Student: Which surface of the target does this minibinder cover? The target is a GAF domain-containing protein from an unclassified Leisingera, possibly just one domain of it.

Target sequence: MENSSQAAAVIQAIAECRDLLPQEKIRHLLASGNELFKTSSALVSRVQGSKYVVEYCVSQEAEVDPGTEFSLGDTYCVHTLRSEAPLAFHQAGSSEIAGHPCYDMFRLETYIGAPVKIGGAAWGTVNFTAIEAREPFEEADLEMMAALCDAVASELVASGQAASVHAGDKVT

Starting binder, 63 residues: SKSELRKKELKAILIMFQMQQDGYTLEEVKEVIKEEFSEEEYELFIKIIEEKYNFLNERRKLQ

Structure prediction before any mutation:
Amino acid sequence: MENSSQAAAVIQAIAECRDLLPQEKIRHLLASGNELFKTSSALVSRVQGSKYVVEYCVSQEAEVDPGTEFSLGDTYCVHTLRSEAPLAFHQAGSSEIAGHPCYDMFRLETYIGAPVKIGGAAWGTVNFTAIEAREPFEEADLEMMAALCDAVASELVASGQAASVHAGDKVT
Amino acid sequence: SKSELRKKELKAILIMFQMQQDGYTLEEVKEVIKEEFSEEEYELFIKIIEEKYNFLNERRKLQ
Repeated sequence: MENSSQAAAVIQAIAECRDLLPQEKIRHLLASGNELFKTSSALVSRVQGSKYVVEYCVSQEAEVDPGTEFSLGDTYCVHTLRSEAPLAFHQAGSSEIAGHPCYDMFRLETYIGAPVKIGGAAWGTVNFTAIEAREPFEEADLEMMAALCDAVASELVASGQAASVHAGDKVT
Repeated sequence: SKSELRKKELKAILIMFQMQQDGYTLEEVKEVIKEEFSEEEYELFIKIIEEKYNFLNERRKLQ
């Protein structure tokens, strides 16, 4: 579908922008994902054990301050991390997840998210949410979610929030 | 509309959640909600806010 080609082009354009710091690139990637997935809130969060710590938030409805902690089990992201793959709900209240704590606290109907892997290990998650349900996600949406997540992971490395970004560079 | 009211309810719940995490009392949370929302909105939200605050507070004691 043409949307996946458009998403790849936007991701590449953001990555190549010399005028943006890695943190600014992350915020642009999150804003782009909200448009792509028709969501209103986007989060990048670090996960440490059972702690879910928000690092970035781009939201048109309800902002979450960086540093805010959730119990991982109260978020949809516990399931995303368990699956080790993109996960999506288009109408969570009508799905199996409706009986789970992650739905009960905030009752978000739309979710699409993926695990952020840095150095082959789970660092946390990127996700996009909305209060209202939407049309079902397609396989191409999951592929685009994974691509956005990989782009965010790259910028987290570049920002110094993970391993060194100088692997291909030489000191002179 | 119902959608707009639900969005405001979510905002109120998030305010409560962040304040509860930071150790604010339910009374302090109520004061902030009163300031952020109309009196009519406050009356609609306050019961769910109290319920969720108390749930989180009790769970924290058990941990």

Tutor: It covers a patch around the target's M105 and F106, which lie in a helix. The patch takes in the strand from T68 to S71, the acidic D74, and loop residues including E61, A62 and I131. The binder's first helix spans most of this, while its third helix meets D74, D104 and M105. All structures and outcomes here come from computation, with nothing measured at the bench. Each step makes a change to the incumbent, the best design so far.

Student: The binder's R59, in the third helix, forms a salt bridge with the target's D74. What does R59Y do?

Tutor: Computed binding goes down, so the starting design stays. The variant cannot be placed reliably on the target, but a likely cost is the loss of the positive charge facing D74.

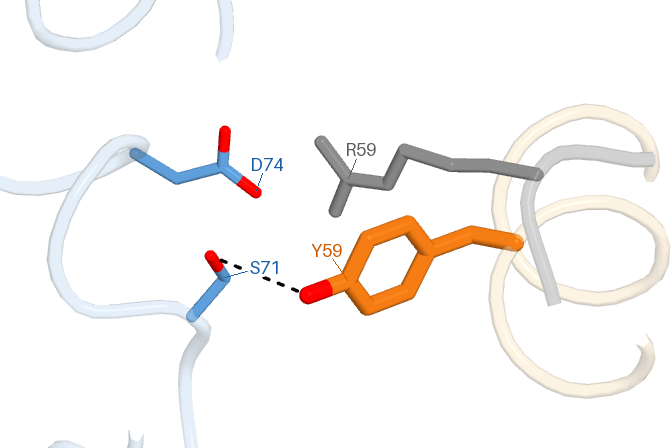
R59Y beside the target's S71 and D74, with the old side chain gray, the new one orange and target residues blue. Here and below, any dashes link polar atoms that lie close in one sampled model; the text goes by what most predictions agree on, which may be fewer bonds.

Student: In the first helix, R6 hydrogen-bonds to the backbone of the target's F106 and rests against I131. How does R6D fare?

Tutor: It scores about level with the incumbent and is not adopted. Aspartate only grazes I131, which suggests that the arginine's contacts are dispensable in this design.

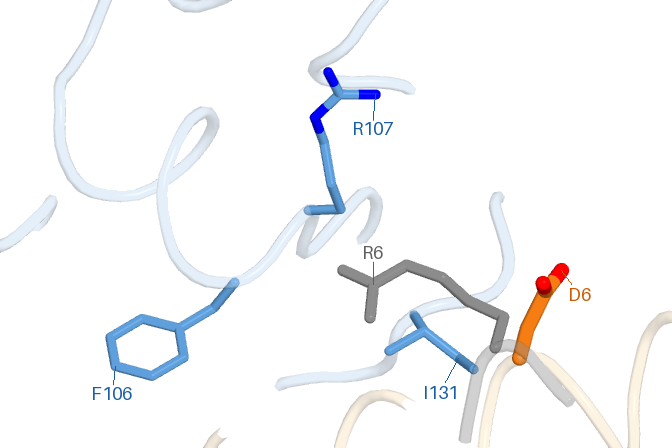
R6D with the target's F106, R107 and I131.

Student: F17, in the same helix, lies against the target's F70 and F106. What about F17E?

Tutor: The modelled interface deteriorates. No dependable pose emerges, though putting a charge against two hydrophobic rings is probably unfavorable.

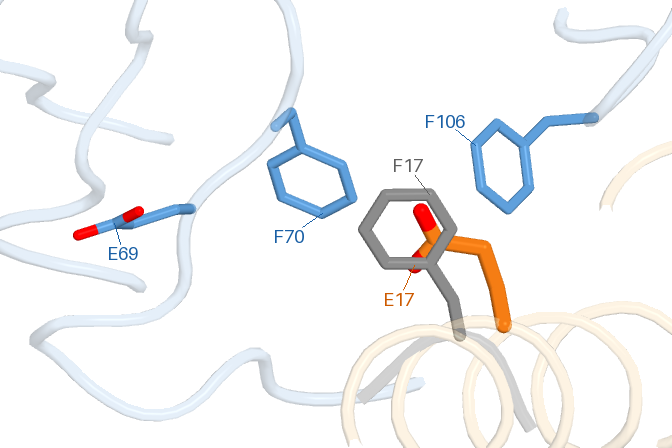
F17E near the target's E69, F70 and F106.

Student: L10, also in the first helix, touches the target's A62, F106 and I131. What happens with L10Y?

Tutor: Computed binding goes up, and this becomes the incumbent. Tyrosine keeps F106 and I131 and trades A62 for the target's L108, while the binder's R6 gains a hydrogen bond to the target's R107 backbone. The larger ring seems to fill this hydrophobic spot more fully.

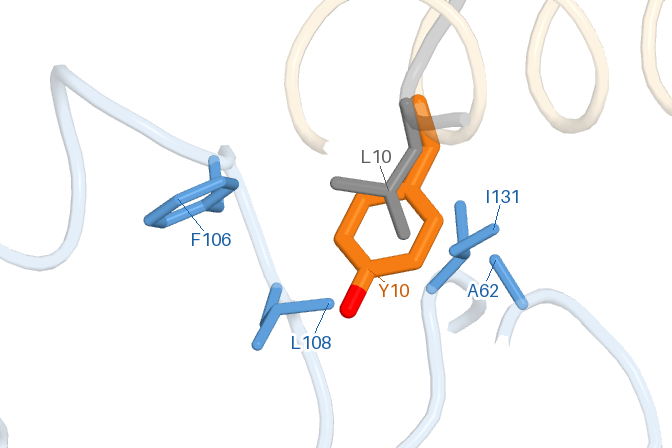
L10Y among the target's A62, F106, L108 and I131.

Student: With Y10 against the target's F106, L108 and I131, what does Y10M give?

Tutor: It scores below the incumbent. Methionine retains F106 and I131 but, like leucine, misses L108, supporting the idea that the ring's reach matters.

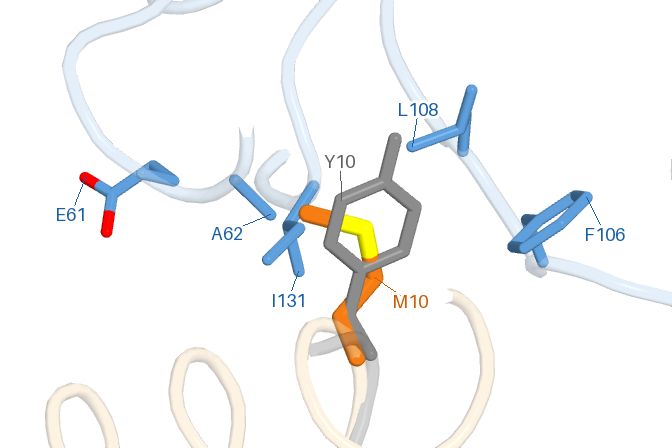
Y10M with the target's E61, A62, F106, L108 and I131.

Student: K52, in the third helix, hydrogen-bonds to the backbone of the target's D104 and M105 and leans on M105. And K52R?

Tutor: Computed binding is essentially unchanged, so lysine stays. Arginine makes the same contacts, with its charge near the target's positive R107. Either long hydrogen-bond donor appears able to serve.

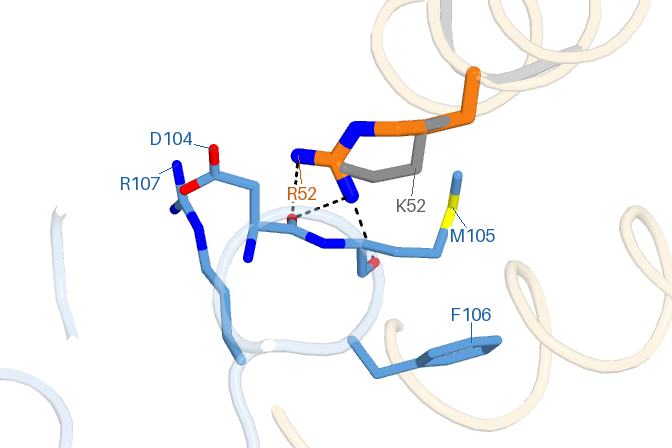
K52R beside the target's D104, M105, F106 and R107.

Student: What if that lysine, with its backbone bonds, undergoes K52V?

Tutor: The variant is expected to be a much weaker binder, and its placement is uncertain. Valine is short and has no side-chain donor, so it presumably cannot replace those bonds.

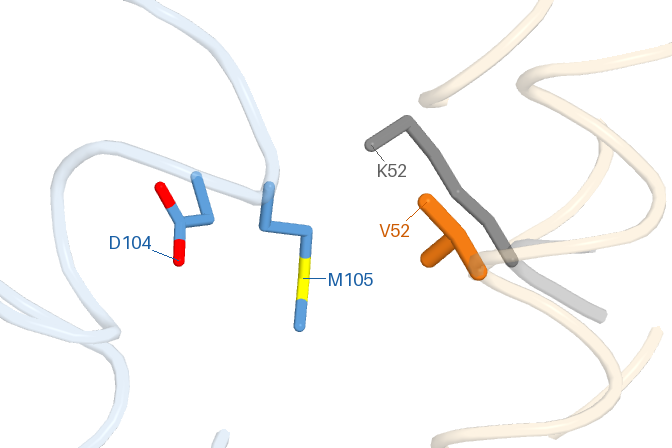
K52V with the target's D104 and M105.

Student: R6 now bonds to the backbone of the target's F106 and R107, and still touches I131. How does R6S compare?

Tutor: It is predicted to destabilize the complex. Serine hardly reaches I131, although the binder's K7 gains a salt bridge to the target's E132. Lost backbone bonds may be the cost, but aspartate made none and was tolerated before L10Y, so that explanation is tentative.

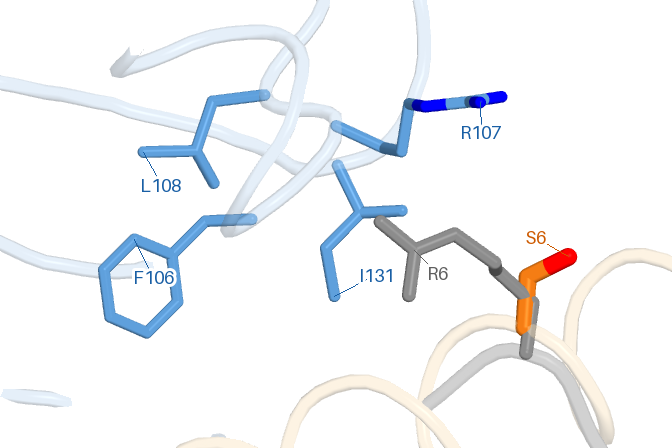
R6S near the target's F106, R107, L108 and I131.

Student: L14, in the first helix, sits against the target's A62, V64 and F106. What comes of L14A?

Tutor: Computed binding falls. Alanine only brushes A62 and F106, probably leaving a gap. Elsewhere, the binder's Y10 gains contact with the target's E61, but K7 loses a salt bridge to that residue. The binder's Q21 also leaves the target's E69, and its D22 comes near the target's similarly charged D65.

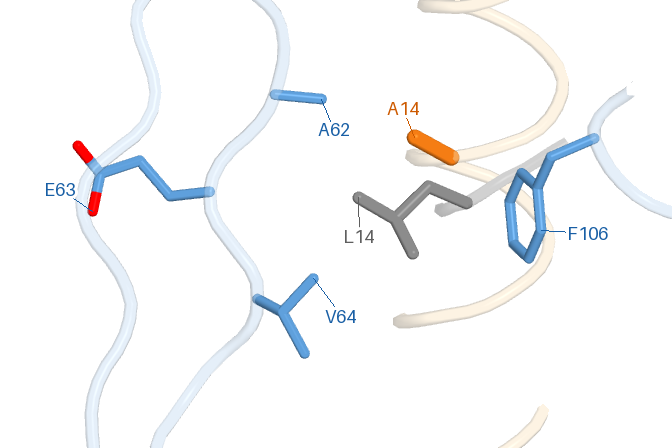
L14A with the target's A62, E63, V64 and F106.

Student: Back at R6, with its bonds to the target's F106 and R107 backbone, what does R6Y do?

Tutor: The design scores below the incumbent. Tyrosine makes only glancing contact with the target's I131, and the binder's Q21 loses its contact with the target's E69. Bulk alone apparently does not substitute for arginine.

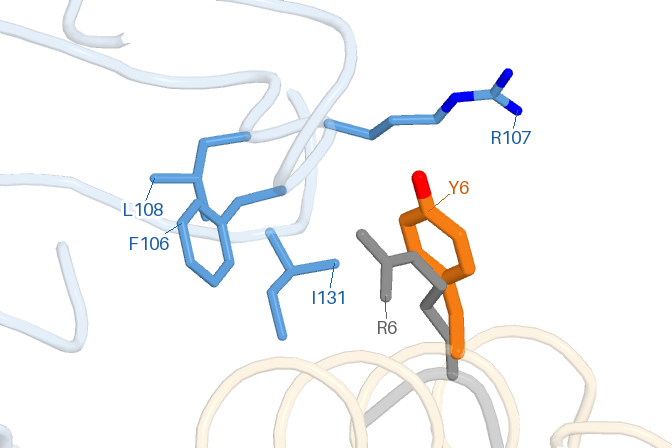
R6Y beside the target's F106, R107, L108 and I131.

Student: Q18, in the first helix, hydrogen-bonds to the target's T68 and the backbone of D65. What about Q18L?

Tutor: The modelled interface improves, and L18 joins Y10 in the incumbent. The contacts do not explain why. Leucine lightly touches the target's T68 and F70, the hydrogen bonds are gone, and packing is lost between the binder's L14 and the target's A62 and V64, and between the binder's Q21 and the target's E69.

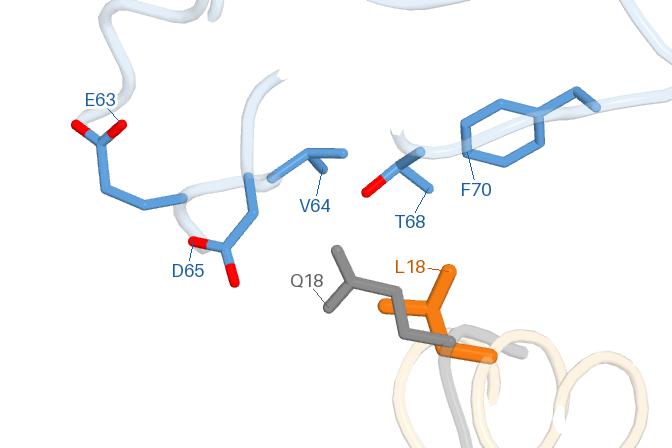
Q18L among the target's E63, V64, D65, T68 and F70.

Student: F55, in the third helix, rests on the target's M105. How does F55L turn out?

Tutor: Computed binding holds about steady, and F55 is retained. Leucine just skims the target's D104 and M105, so close packing by this ring may contribute little.

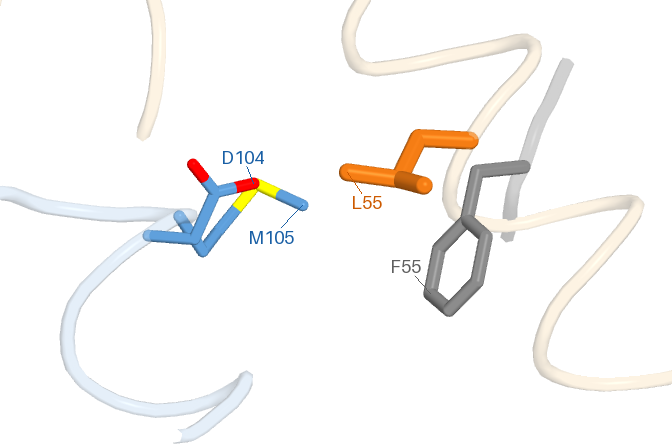
F55L with the target's D104 and M105.

Student: I13, in the first helix, contacts the target's F106. What is the effect of I13Y?

Tutor: Computed binding drops sharply. Tyrosine still lies against F106, so the contacts offer no clear cause. Perhaps the space suits neither a larger ring nor its hydroxyl.

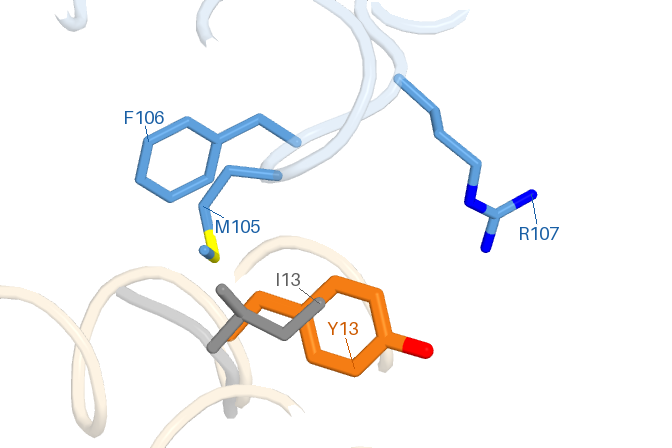
I13Y near the target's M105, F106 and R107.

Student: In this incumbent, K52 bonds to the target's D104 backbone and lies along M105. What does K52M give?

Tutor: It is predicted to destabilize the complex greatly, and no trustworthy pose results. Methionine has much of lysine's length, so alongside valine and arginine this step suggests that the position needs a positively charged donor.

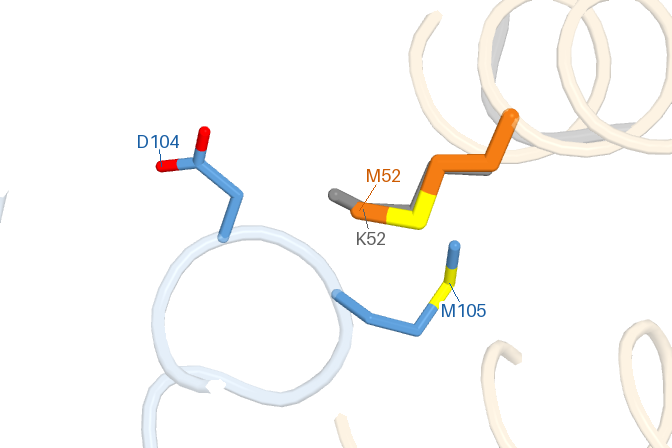
K52M laid onto the earlier design's pose, with the target's D104 and M105.

Student: R59 still pairs with the target's D74. And R59I?

Tutor: A weaker binder is expected. Isoleucine finds no lasting contact with the target. As with tyrosine, the missing salt bridge is the likely reason.

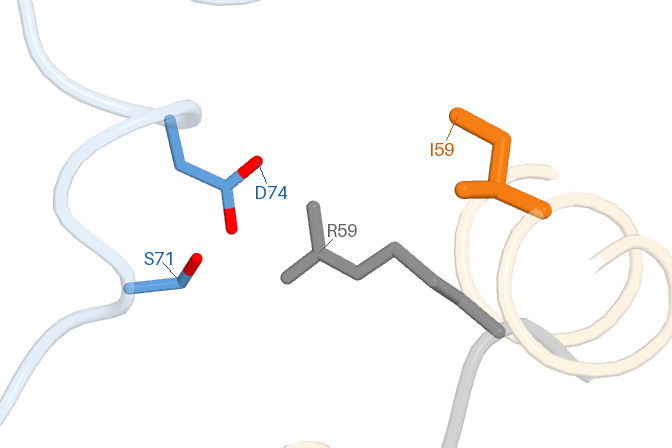
R59I beside the target's S71 and D74.

Student: F17 now touches the target's F70, M105 and F106. What happens with F17I?

Tutor: The modelled interface deteriorates. Isoleucine touches the same residues, so the difference may lie in shape, with a flat ring fitting better than a smaller branched chain.

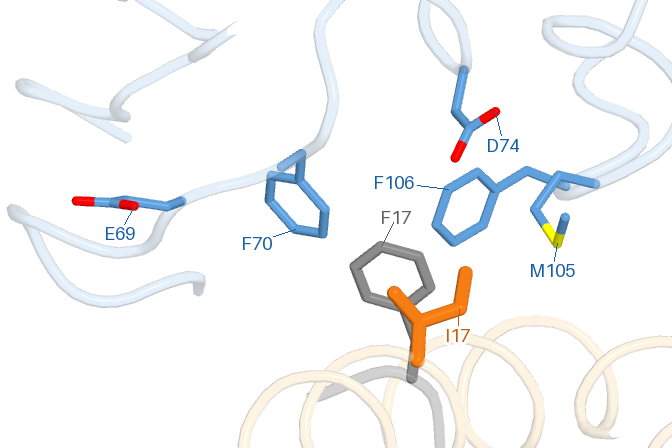
F17I with the target's E69, F70, D74, M105 and F106.

Student: M16, in the first helix, scarcely reaches the target's M105. How does M16W fare?

Tutor: It scores below the incumbent, even though tryptophan now packs against M105. The added contact does not account for that, though the bulky ring may be awkward to accommodate.

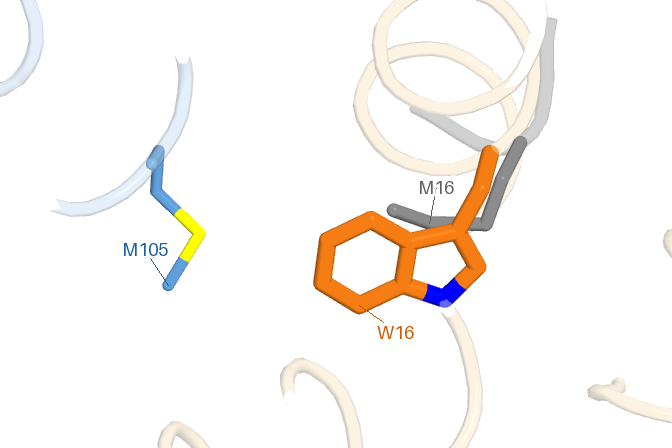
M16W beside the target's M105.

Student: Returning to F17, against the target's F70, M105 and F106, what does F17Y do?

Tutor: It is predicted to stabilize the complex and is carried forward. Tyrosine keeps those contacts and adds hydrogen bonds to the target's D74 and S71 backbone. Its hydroxyl probably helps by finding polar partners while the ring stays packed. Elsewhere, the binder's K11 gains a bond to the target's E61 backbone, while its L14 loses contact with the target's F106 and its Q21 loses a bond to the target's E69 backbone.

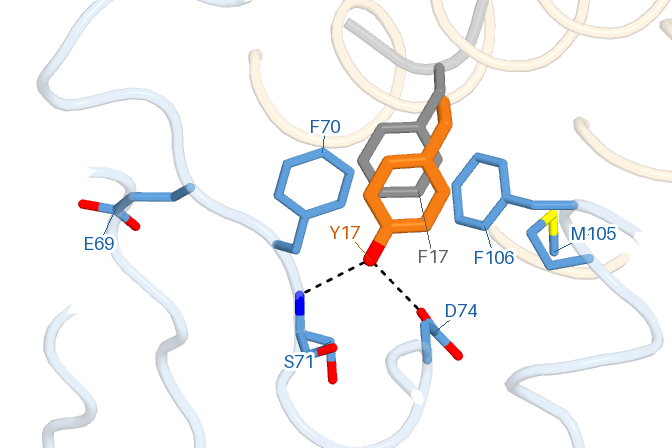
F17Y among the target's E69, F70, S71, D74, M105 and F106.

Student: Which design is best overall?

Tutor: The one carrying L10Y+Q18L+F17Y. It scores far above the start, and its interface is predicted with confidence.

Final sequence: SKSELRKKEYKAILIMYLMQQDGYTLEEVKEVIKEEFSEEEYELFIKIIEEKYNFLNERRKLQ

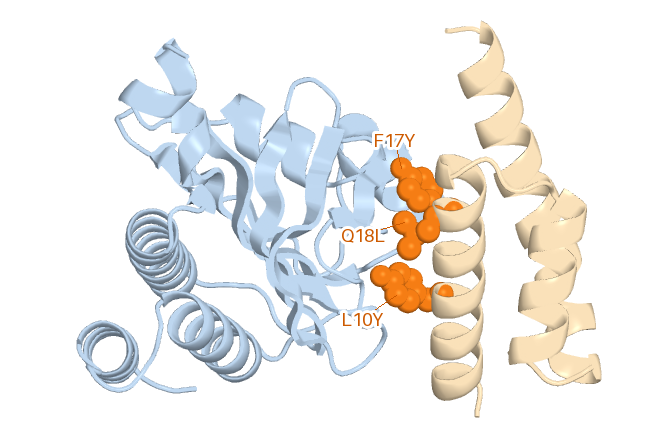
The whole final complex, with the target pale blue, the binder pale orange and the side chains changed by L10Y+Q18L+F17Y as orange spheres.

Student: So what does this target want from a binder?

Tutor: The predictions favor a first helix that fits the target's hydrophobic surface closely. Tyrosine at binder position 10 spans the target's F106, L108 and I131. Tyrosine at 17 covers F70, M105 and F106 while bonding to S71 and D74. Around these, isoleucine at 13 and leucines at 14 and 18 supply aliphatic packing, with both leucines meeting the target's F70 in the final model.

On the third helix, they favor long, positive side chains: lysine or arginine at 52 for the target's D104 backbone, and arginine at 59 for its D74. Position 55 tolerates leucine. Position 6 is less clear, accepting aspartate in the starting design but neither serine nor tyrosine later.

The largest predicted losses come from nonpolar replacements at 52 and tyrosine at 13. The predictions also argue against removing the charge at 59, shrinking 14 to alanine, putting tryptophan at 16, or giving up the ring at 10 or 17.